# Nanobody recognition of a DUF3783 domain

The target is a DUF3783 domain-containing protein from Bacillota.

Target sequence: MKLIYFDAGNPQKKKELEQLAKSAGYDFVPVTAMQTGQKIGYLAGVSGYRETPLPVLSLPPRIGEDMLLFAQTTADMIDPALELLKKNRISIGLKAIVTPYNVGWTLFELYQELVKERGKIK

Starting nanobody, numbered sequentially along the chain: EVQLVESGGGLVQPGGSLRLSCAASGFTFSLRNMAWFRQAPGKEREFVAESKVDGSTNYGASVVGRFTMSRDDSKNTVYLQMNSLRAEDTAVYYCAARYEEILGYPYQYWGQGTLVTVSS

A model of the two together, with the target as the first chain:
Amino acid sequence: MKLIYFDAGNPQKKKELEQLAKSAGYDFVPVTAMQTGQKIGYLAGVSGYRETPLPVLSLPPRIGEDMLLFAQTTADMIDPALELLKKNRISIGLKAIVTPYNVGWTLFELYQELVKERGKIK
Amino acid sequence: EVQLVESGGGLVQPGGSLRLSCAASGFTFSLRNMAWFRQAPGKEREFVAESKVDGSTNYGASVVGRFTMSRDDSKNTVYLQMNSLRAEDTAVYYCAARYEEILGYPYQYWGQGTLVTVSS
């Protein structure tokens, strides 16, 4: 079970999430700005997904806010983690589950879709 | 194990009423938006109503003013009161659940459905 966190530059929130992951039984997987072009399956350690090489002199696409992904997990493990986020007052606007549908997407592609969806759900 | 079990379907005359129930188990009910959908033979699944965790309720245009959705968090149950029923309301009615705050994932859980037939 993995809790994948894209860090948008808040070291205190990252530390709090790492502690939450340990207490909730998740492996904590931090993701940096240099990895936004990687497939979600690679970031989650799913068999058959390899790191995508970056071309020389290329920059990966920018993601403008932090993201939290639940991977290889169930409702029994997601629900307590969400309650712990609320209890500890940790706010993350983009949360998703890694699924067979999105596992082949890049983190940036997921980001774009979540931003669109957030605008429609309200 | 997550389960959504609908009940209360049946045969009813036009202008009549039915109350559907959906009992939920296997997840934290207070973290979920609950919804009703319906599917008539040969048609796409249609949104009917959603009860959000913030207490608000939304209705599909075809049922607004005739159907009322409610939820009872103490019983992990949602209800659909269907009044002024019409022949076009004939469908299998499905209960569904999704996280309020998790995106990129539509309704994660679906019931087996309950048949409502409106016929004279």

All structures here are computer models, and the effects on binding are predicted from them, not measured.

## 1. Y109T

Y109T, in the binder's CDR3, is predicted to leave binding about the same. The tyrosine only grazes target A75, and threonine makes no lasting contact, so the ring seems to contribute little. The starting design is kept.

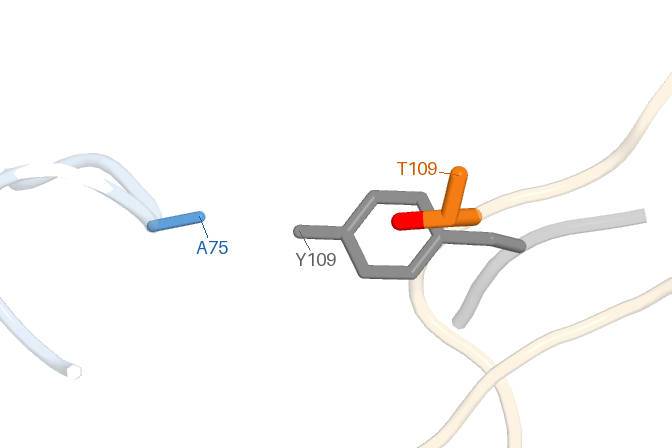
Y109T near target A75, with the old side chain in gray, the new one in orange and target residues in blue. Dashes in these pictures mark polar contacts in a single prediction; the description keeps to bonds found in a majority of the models.

## 2. G104D

G104D, also in CDR3, is predicted to impair binding. The glycine backbone hydrogen-bonds to target E117, whereas the aspartate variant cannot be placed reliably on the target. A plausible cause is repulsion between the new carboxylate and that of E117.

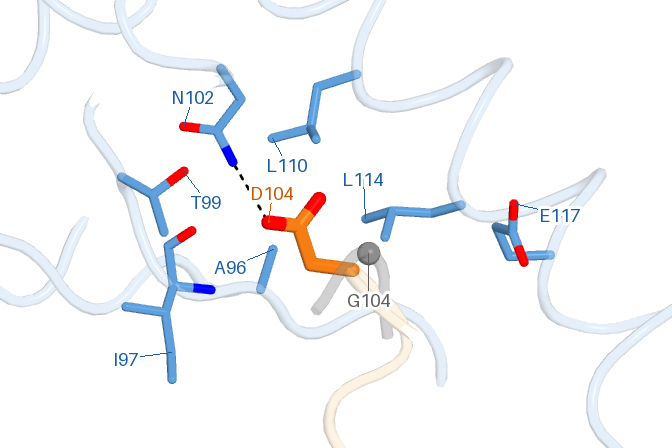
G104D with target residues including L110, L114 and E117.

## 3. Y99R

With Y99R in CDR3, the nanobody is predicted to bind far worse. The tyrosine rests against target I78, L82 and I97 and hydrogen-bonds to D79; with arginine, no dependable binding mode emerges. Arginine could in principle pair with D79, but it is probably a poor replacement for a ring among nonpolar side chains.

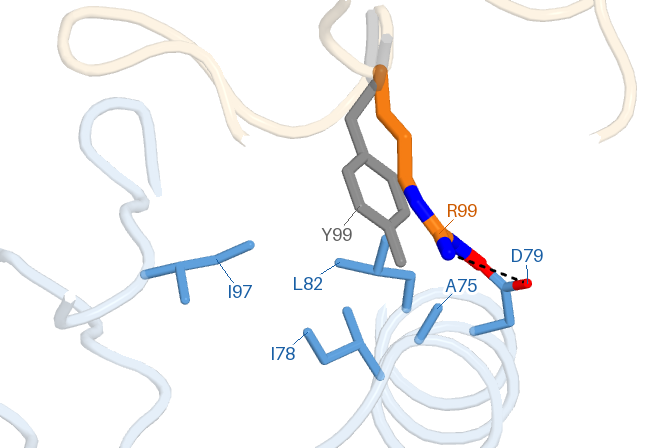
Y99R with target A75, I78, D79, L82 and I97.

## 4. R98I

The CDR3 substitution R98I comes out behind in the prediction. The arginine has no persistent contact with the target, yet the isoleucine variant's placement is uncertain. The contacts do not explain this loss.

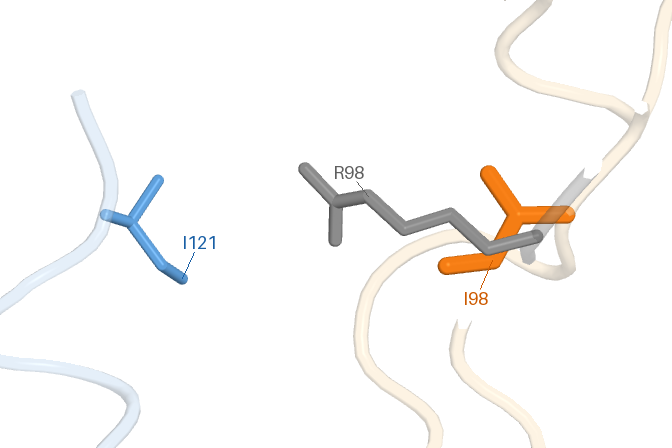
R98I near target I121.

## 5. R98Y

R98Y is predicted to diminish binding, and it too leaves the complex poorly defined. Since neither an aliphatic nor an aromatic replacement serves, the binder's R98 may act indirectly, perhaps by supporting the shape of CDR3.

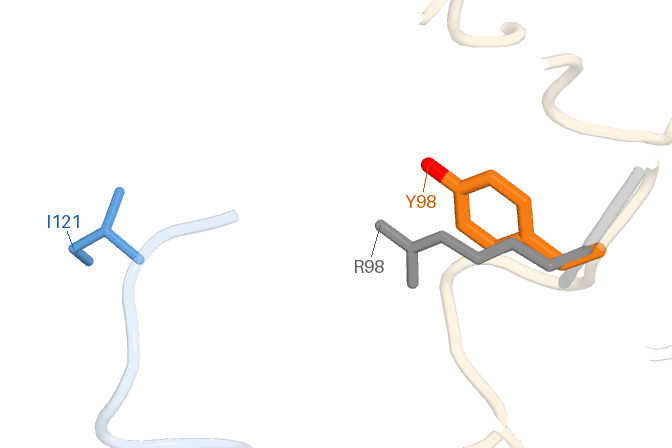
R98Y near target I121.

## 6. L103R

Placing arginine in CDR3 through L103R is predicted to be harmful. The leucine lies against target L114 and E117, while its backbone hydrogen-bonds to the backbone of target K95. The variant has no well-defined position on the target. Despite the nearby glutamate, this site seems to prefer a compact nonpolar group to a long charged one.

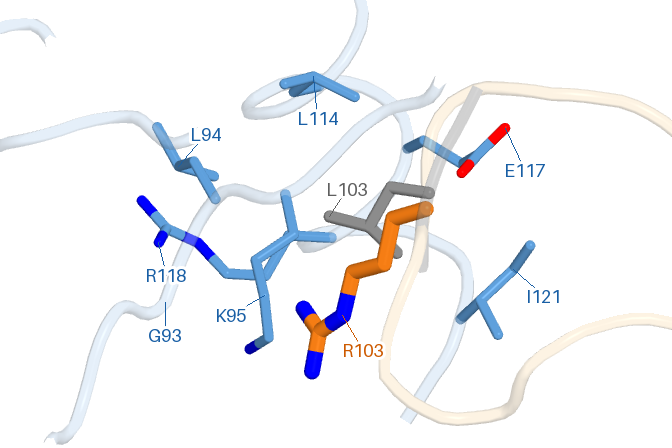
L103R with target residues including K95, L114 and E117.

## 7. L103Y

The L103Y design is predicted to bind worse than the starting design, and its orientation is unresolved. Tyrosine offers nonpolar surface, but its rigid ring may not fit beside target L114 while the backbone stays paired with K95.

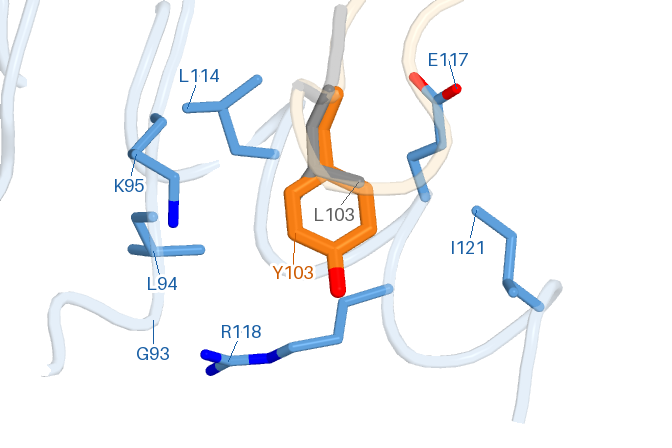
L103Y with target residues including K95, L114 and E117.

## 8. T28Y

In CDR1, T28Y is predicted to improve binding. Threonine touches target D79 and hydrogen-bonds to it through both backbone and side chain. Tyrosine gives up the side-chain bond, keeps the other contacts and reaches farther along the target helix to P80 and E83. The broader contact, including a ring against proline, may outweigh the lost bond in this design. Y28 is carried forward.

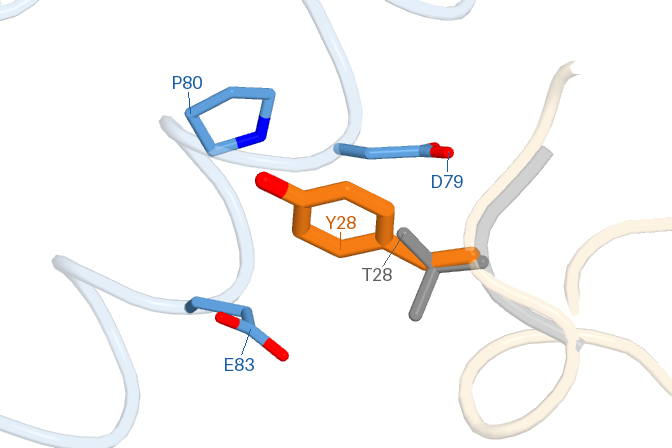
T28Y with target D79, P80 and E83.

## 9. Y28L

Y28L comes out behind the best design so far in the prediction. Leucine still touches target D79 and keeps the backbone hydrogen bond, but no longer reaches P80 or E83. It offers neither tyrosine's reach nor threonine's hydroxyl, which suggests that nonpolar character alone is not enough here.

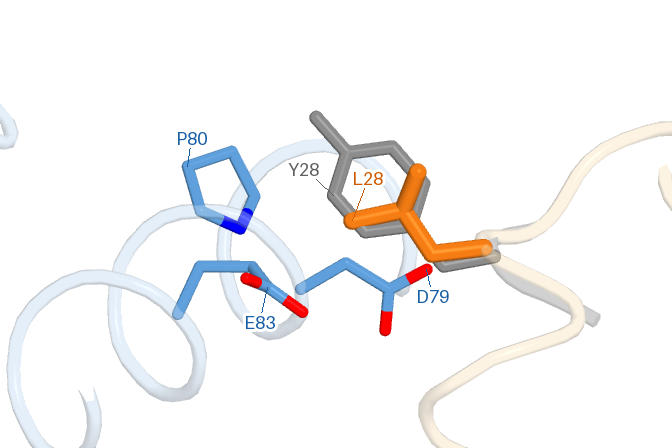
Y28L with target D79, P80 and E83.

## 10. I102L

The CDR3 substitution I102L is predicted to diminish binding. Isoleucine nestles against target F70, K95, A96 and I97; leucine retains these except for A96.

Elsewhere, binder R98 gains a salt bridge to target E117 and binder Q108 meets I97, but CDR1 loosens: Y28 loses target P80 and E83, and L31 loses D79. Moving a side-chain branch seems enough to shift how the whole nanobody sits.

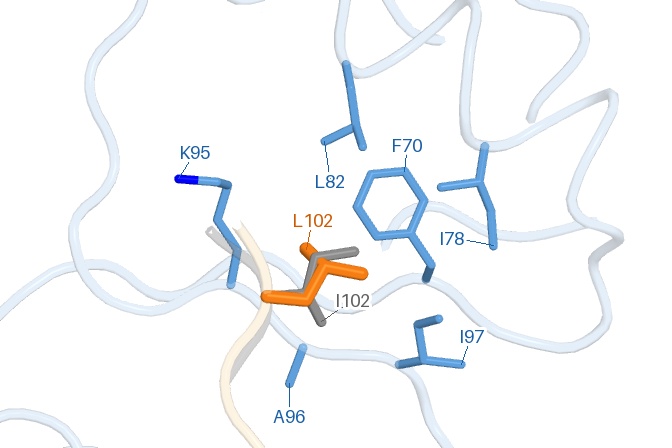
I102L with target residues including F70, K95, A96 and I97.

## 11. G26S and F27D

Together, G26S and F27D in CDR1 are predicted to impair binding. Both original residues brush target A75, and F27 also brushes D79. The variant's binding mode is uncertain. An aspartate near D79, or a change in loop shape, could be responsible, but the effects of the two substitutions cannot be separated.

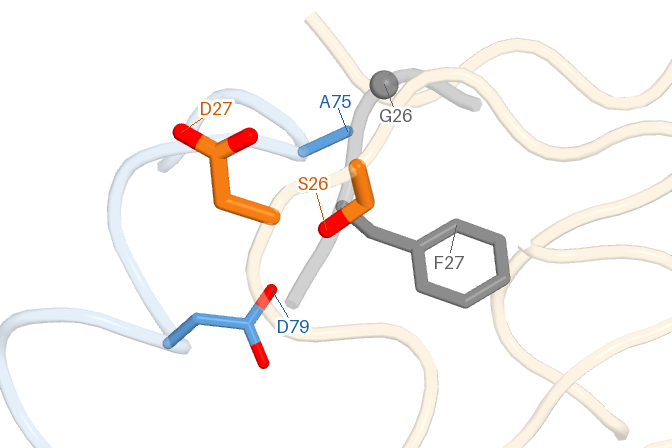
G26S and F27D with target A75 and D79.

## 12. I102V

I102V is predicted to be very harmful, and the model no longer settles on a clear complex. Valine keeps isoleucine's branching but is one carbon shorter, so it may underfill the site around target F70 and I97. Taken with I102L, this suggests that both volume and shape matter.

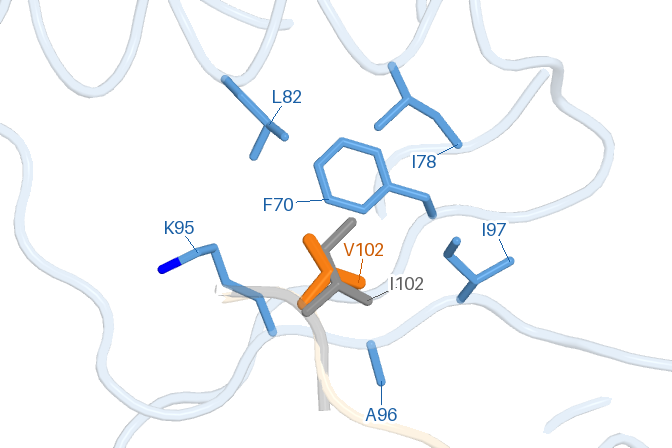
I102V with target residues including F70, A96 and I97.

## 13. Y28Q and L103I

The pair Y28Q and L103I comes out far behind in the prediction. It alters both the CDR1 contact with target D79, P80 and E83 and the CDR3 contact with K95, L114 and E117, leaving no trustworthy placement. Glutamine lacks the ring, and isoleucine branches next to a hydrogen-bonded backbone. Either or both could account for the loss.

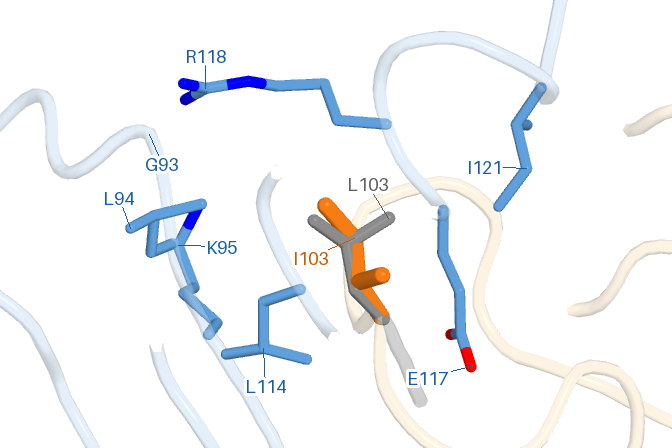
L103I with target residues including K95, L114 and E117.

## 14. K52R and Y105S

Combining K52R in CDR2 with Y105S in CDR3 is predicted to boost binding. Lysine has no regular contact with the target, while arginine just reaches I121. Serine gives up the tyrosine's contacts with target I97 and T99. Meanwhile, binder I102 gains contact with target L82, and binder E101 loses its salt bridge to target K95.

CDR3 may be seating itself better, but the contacts give no clear explanation, and neither substitution can be credited alone. Both are carried forward.

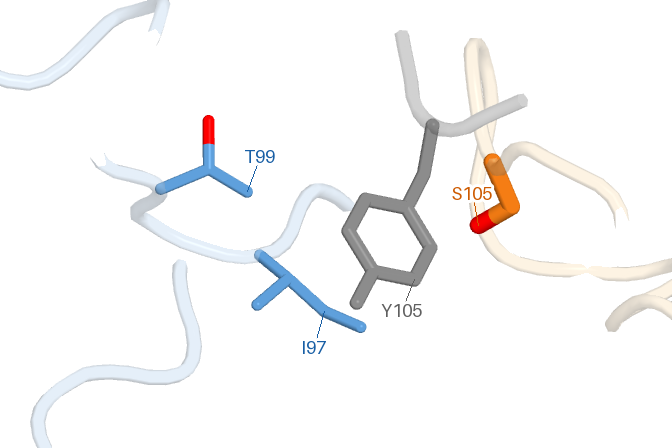
Y105S with target I97 and T99.

## 15. I102D

With I102D, the design is predicted to bind far worse than the best design so far. Isoleucine now contacts target F70, L82, K95, A96 and I97, whereas the aspartate variant finds no convincing fit. Burying a carboxylate in this largely nonpolar site probably costs more than the nearby K95 can repay.

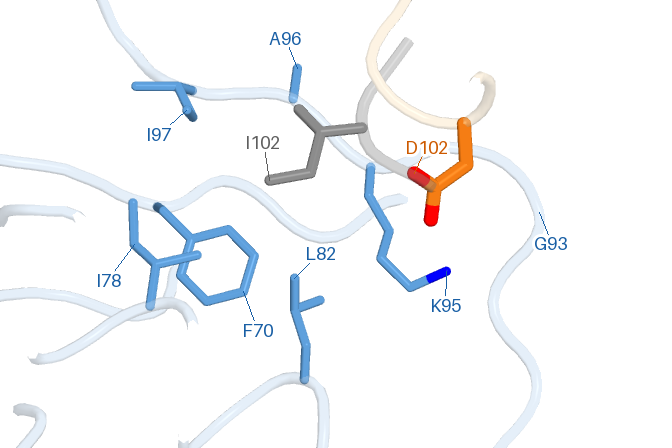
I102D laid onto the earlier design's pose, with target residues including F70, L82 and I97.

## 16. G104L

G104L is predicted to be helpful. At this stage the glycine only skims target E117. Leucine lies against E113, L114 and E117, and the neighboring binder L103 gains contact with E117.

The new side chain appears to cover helix surface formed by L114 and the nonpolar stems of the glutamates. Read alongside G104D, this suggests that the site has room for a side chain but disfavors negative charge. L104 is carried forward.

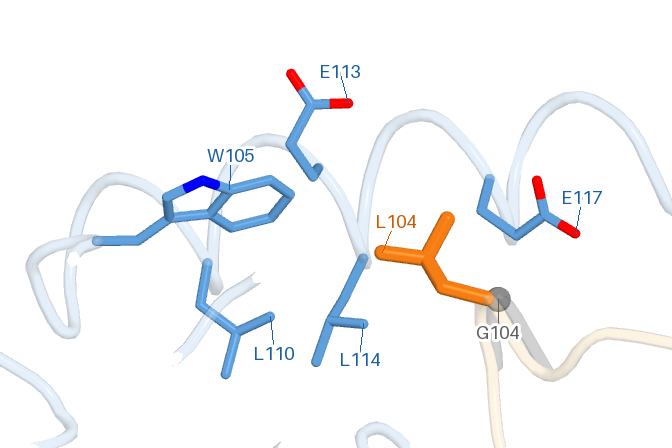
G104L with target residues including E113, L114 and E117.

## 17. I102D with L104 present

Made in the design carrying L104, I102D is again predicted to impair binding severely. Isoleucine's contacts around target F70, L82 and I97 give way to an ill-defined complex. The added leucine does not appear to compensate for a charge in this site.

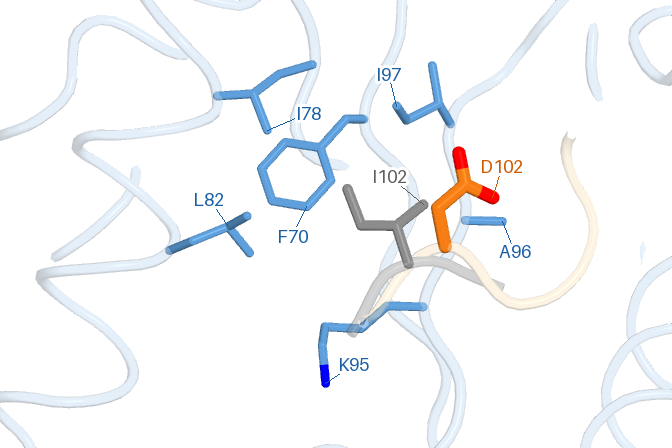
I102D with target residues including F70, L82 and I97.

## 18. Y28T

The reversion Y28T is predicted to be harmless, coming out about level with the best design so far. Threonine touches target D79 and forms a side-chain hydrogen bond to it, but loses tyrosine's backbone bond and its contacts with P80 and E83. Tyrosine's earlier advantage may therefore depend on the rest of the interface, which has since changed. Y28 is retained.

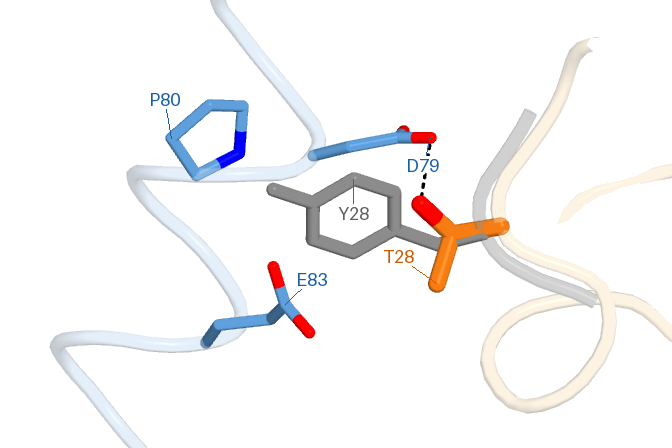
Y28T with target D79, P80 and E83.

## What the target wants from a binder

The best design overall is that of section 16, carrying T28Y, K52R, G104L and Y105S. It is predicted to bind far better than the starting nanobody, and its interface is modelled with confidence.

Final sequence: EVQLVESGGGLVQPGGSLRLSCAASGFYFSLRNMAWFRQAPGKEREFVAESRVDGSTNYGASVVGRFTMSRDDSKNTVYLQMNSLRAEDTAVYYCAARYEEILLSPYQYWGQGTLVTVSS

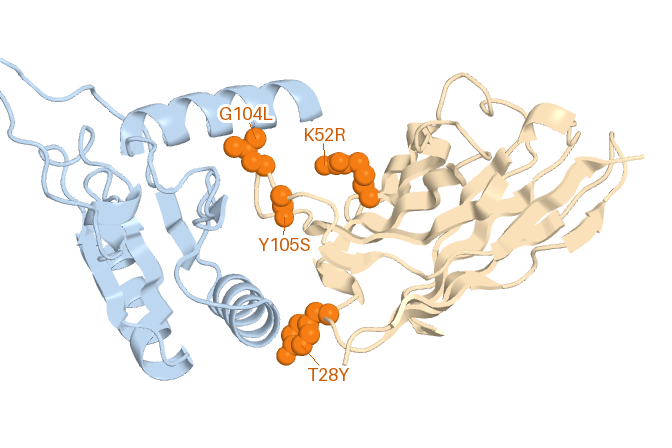
The final complex, with the target in pale blue, the binder in pale orange and side chains that differ from the start as orange spheres.

The predictions favor a closely fitted, largely nonpolar CDR3. Binder Y99 covers target I78, L82 and I97 while hydrogen-bonding to D79. Position 102 favors isoleucine, against F70, L82 and the K95–I97 strand. Leucines at 103 and 104 cover the helix around L114 and E117, with L103 also touching L94 and pairing with the K95 backbone.

Salt bridges join binder R32 to target D79 and binder E101 to target K95 in the final model, although neither binder residue is varied. In CDR1, L31 lies along target D79, L82 and E83, and position 28 suits tyrosine or, in the final setting, threonine. Position 109 tolerates a smaller residue, while R52 and S105 are supported only as a pair.

The predictions argue against aspartate at binder positions 102 and 104, arginine at 99 and 103, tyrosine at 103, leucine at 28, and replacing R98. At 102, even leucine and valine are disfavored, so the fit there appears to depend on exact shape as well as nonpolar chemistry.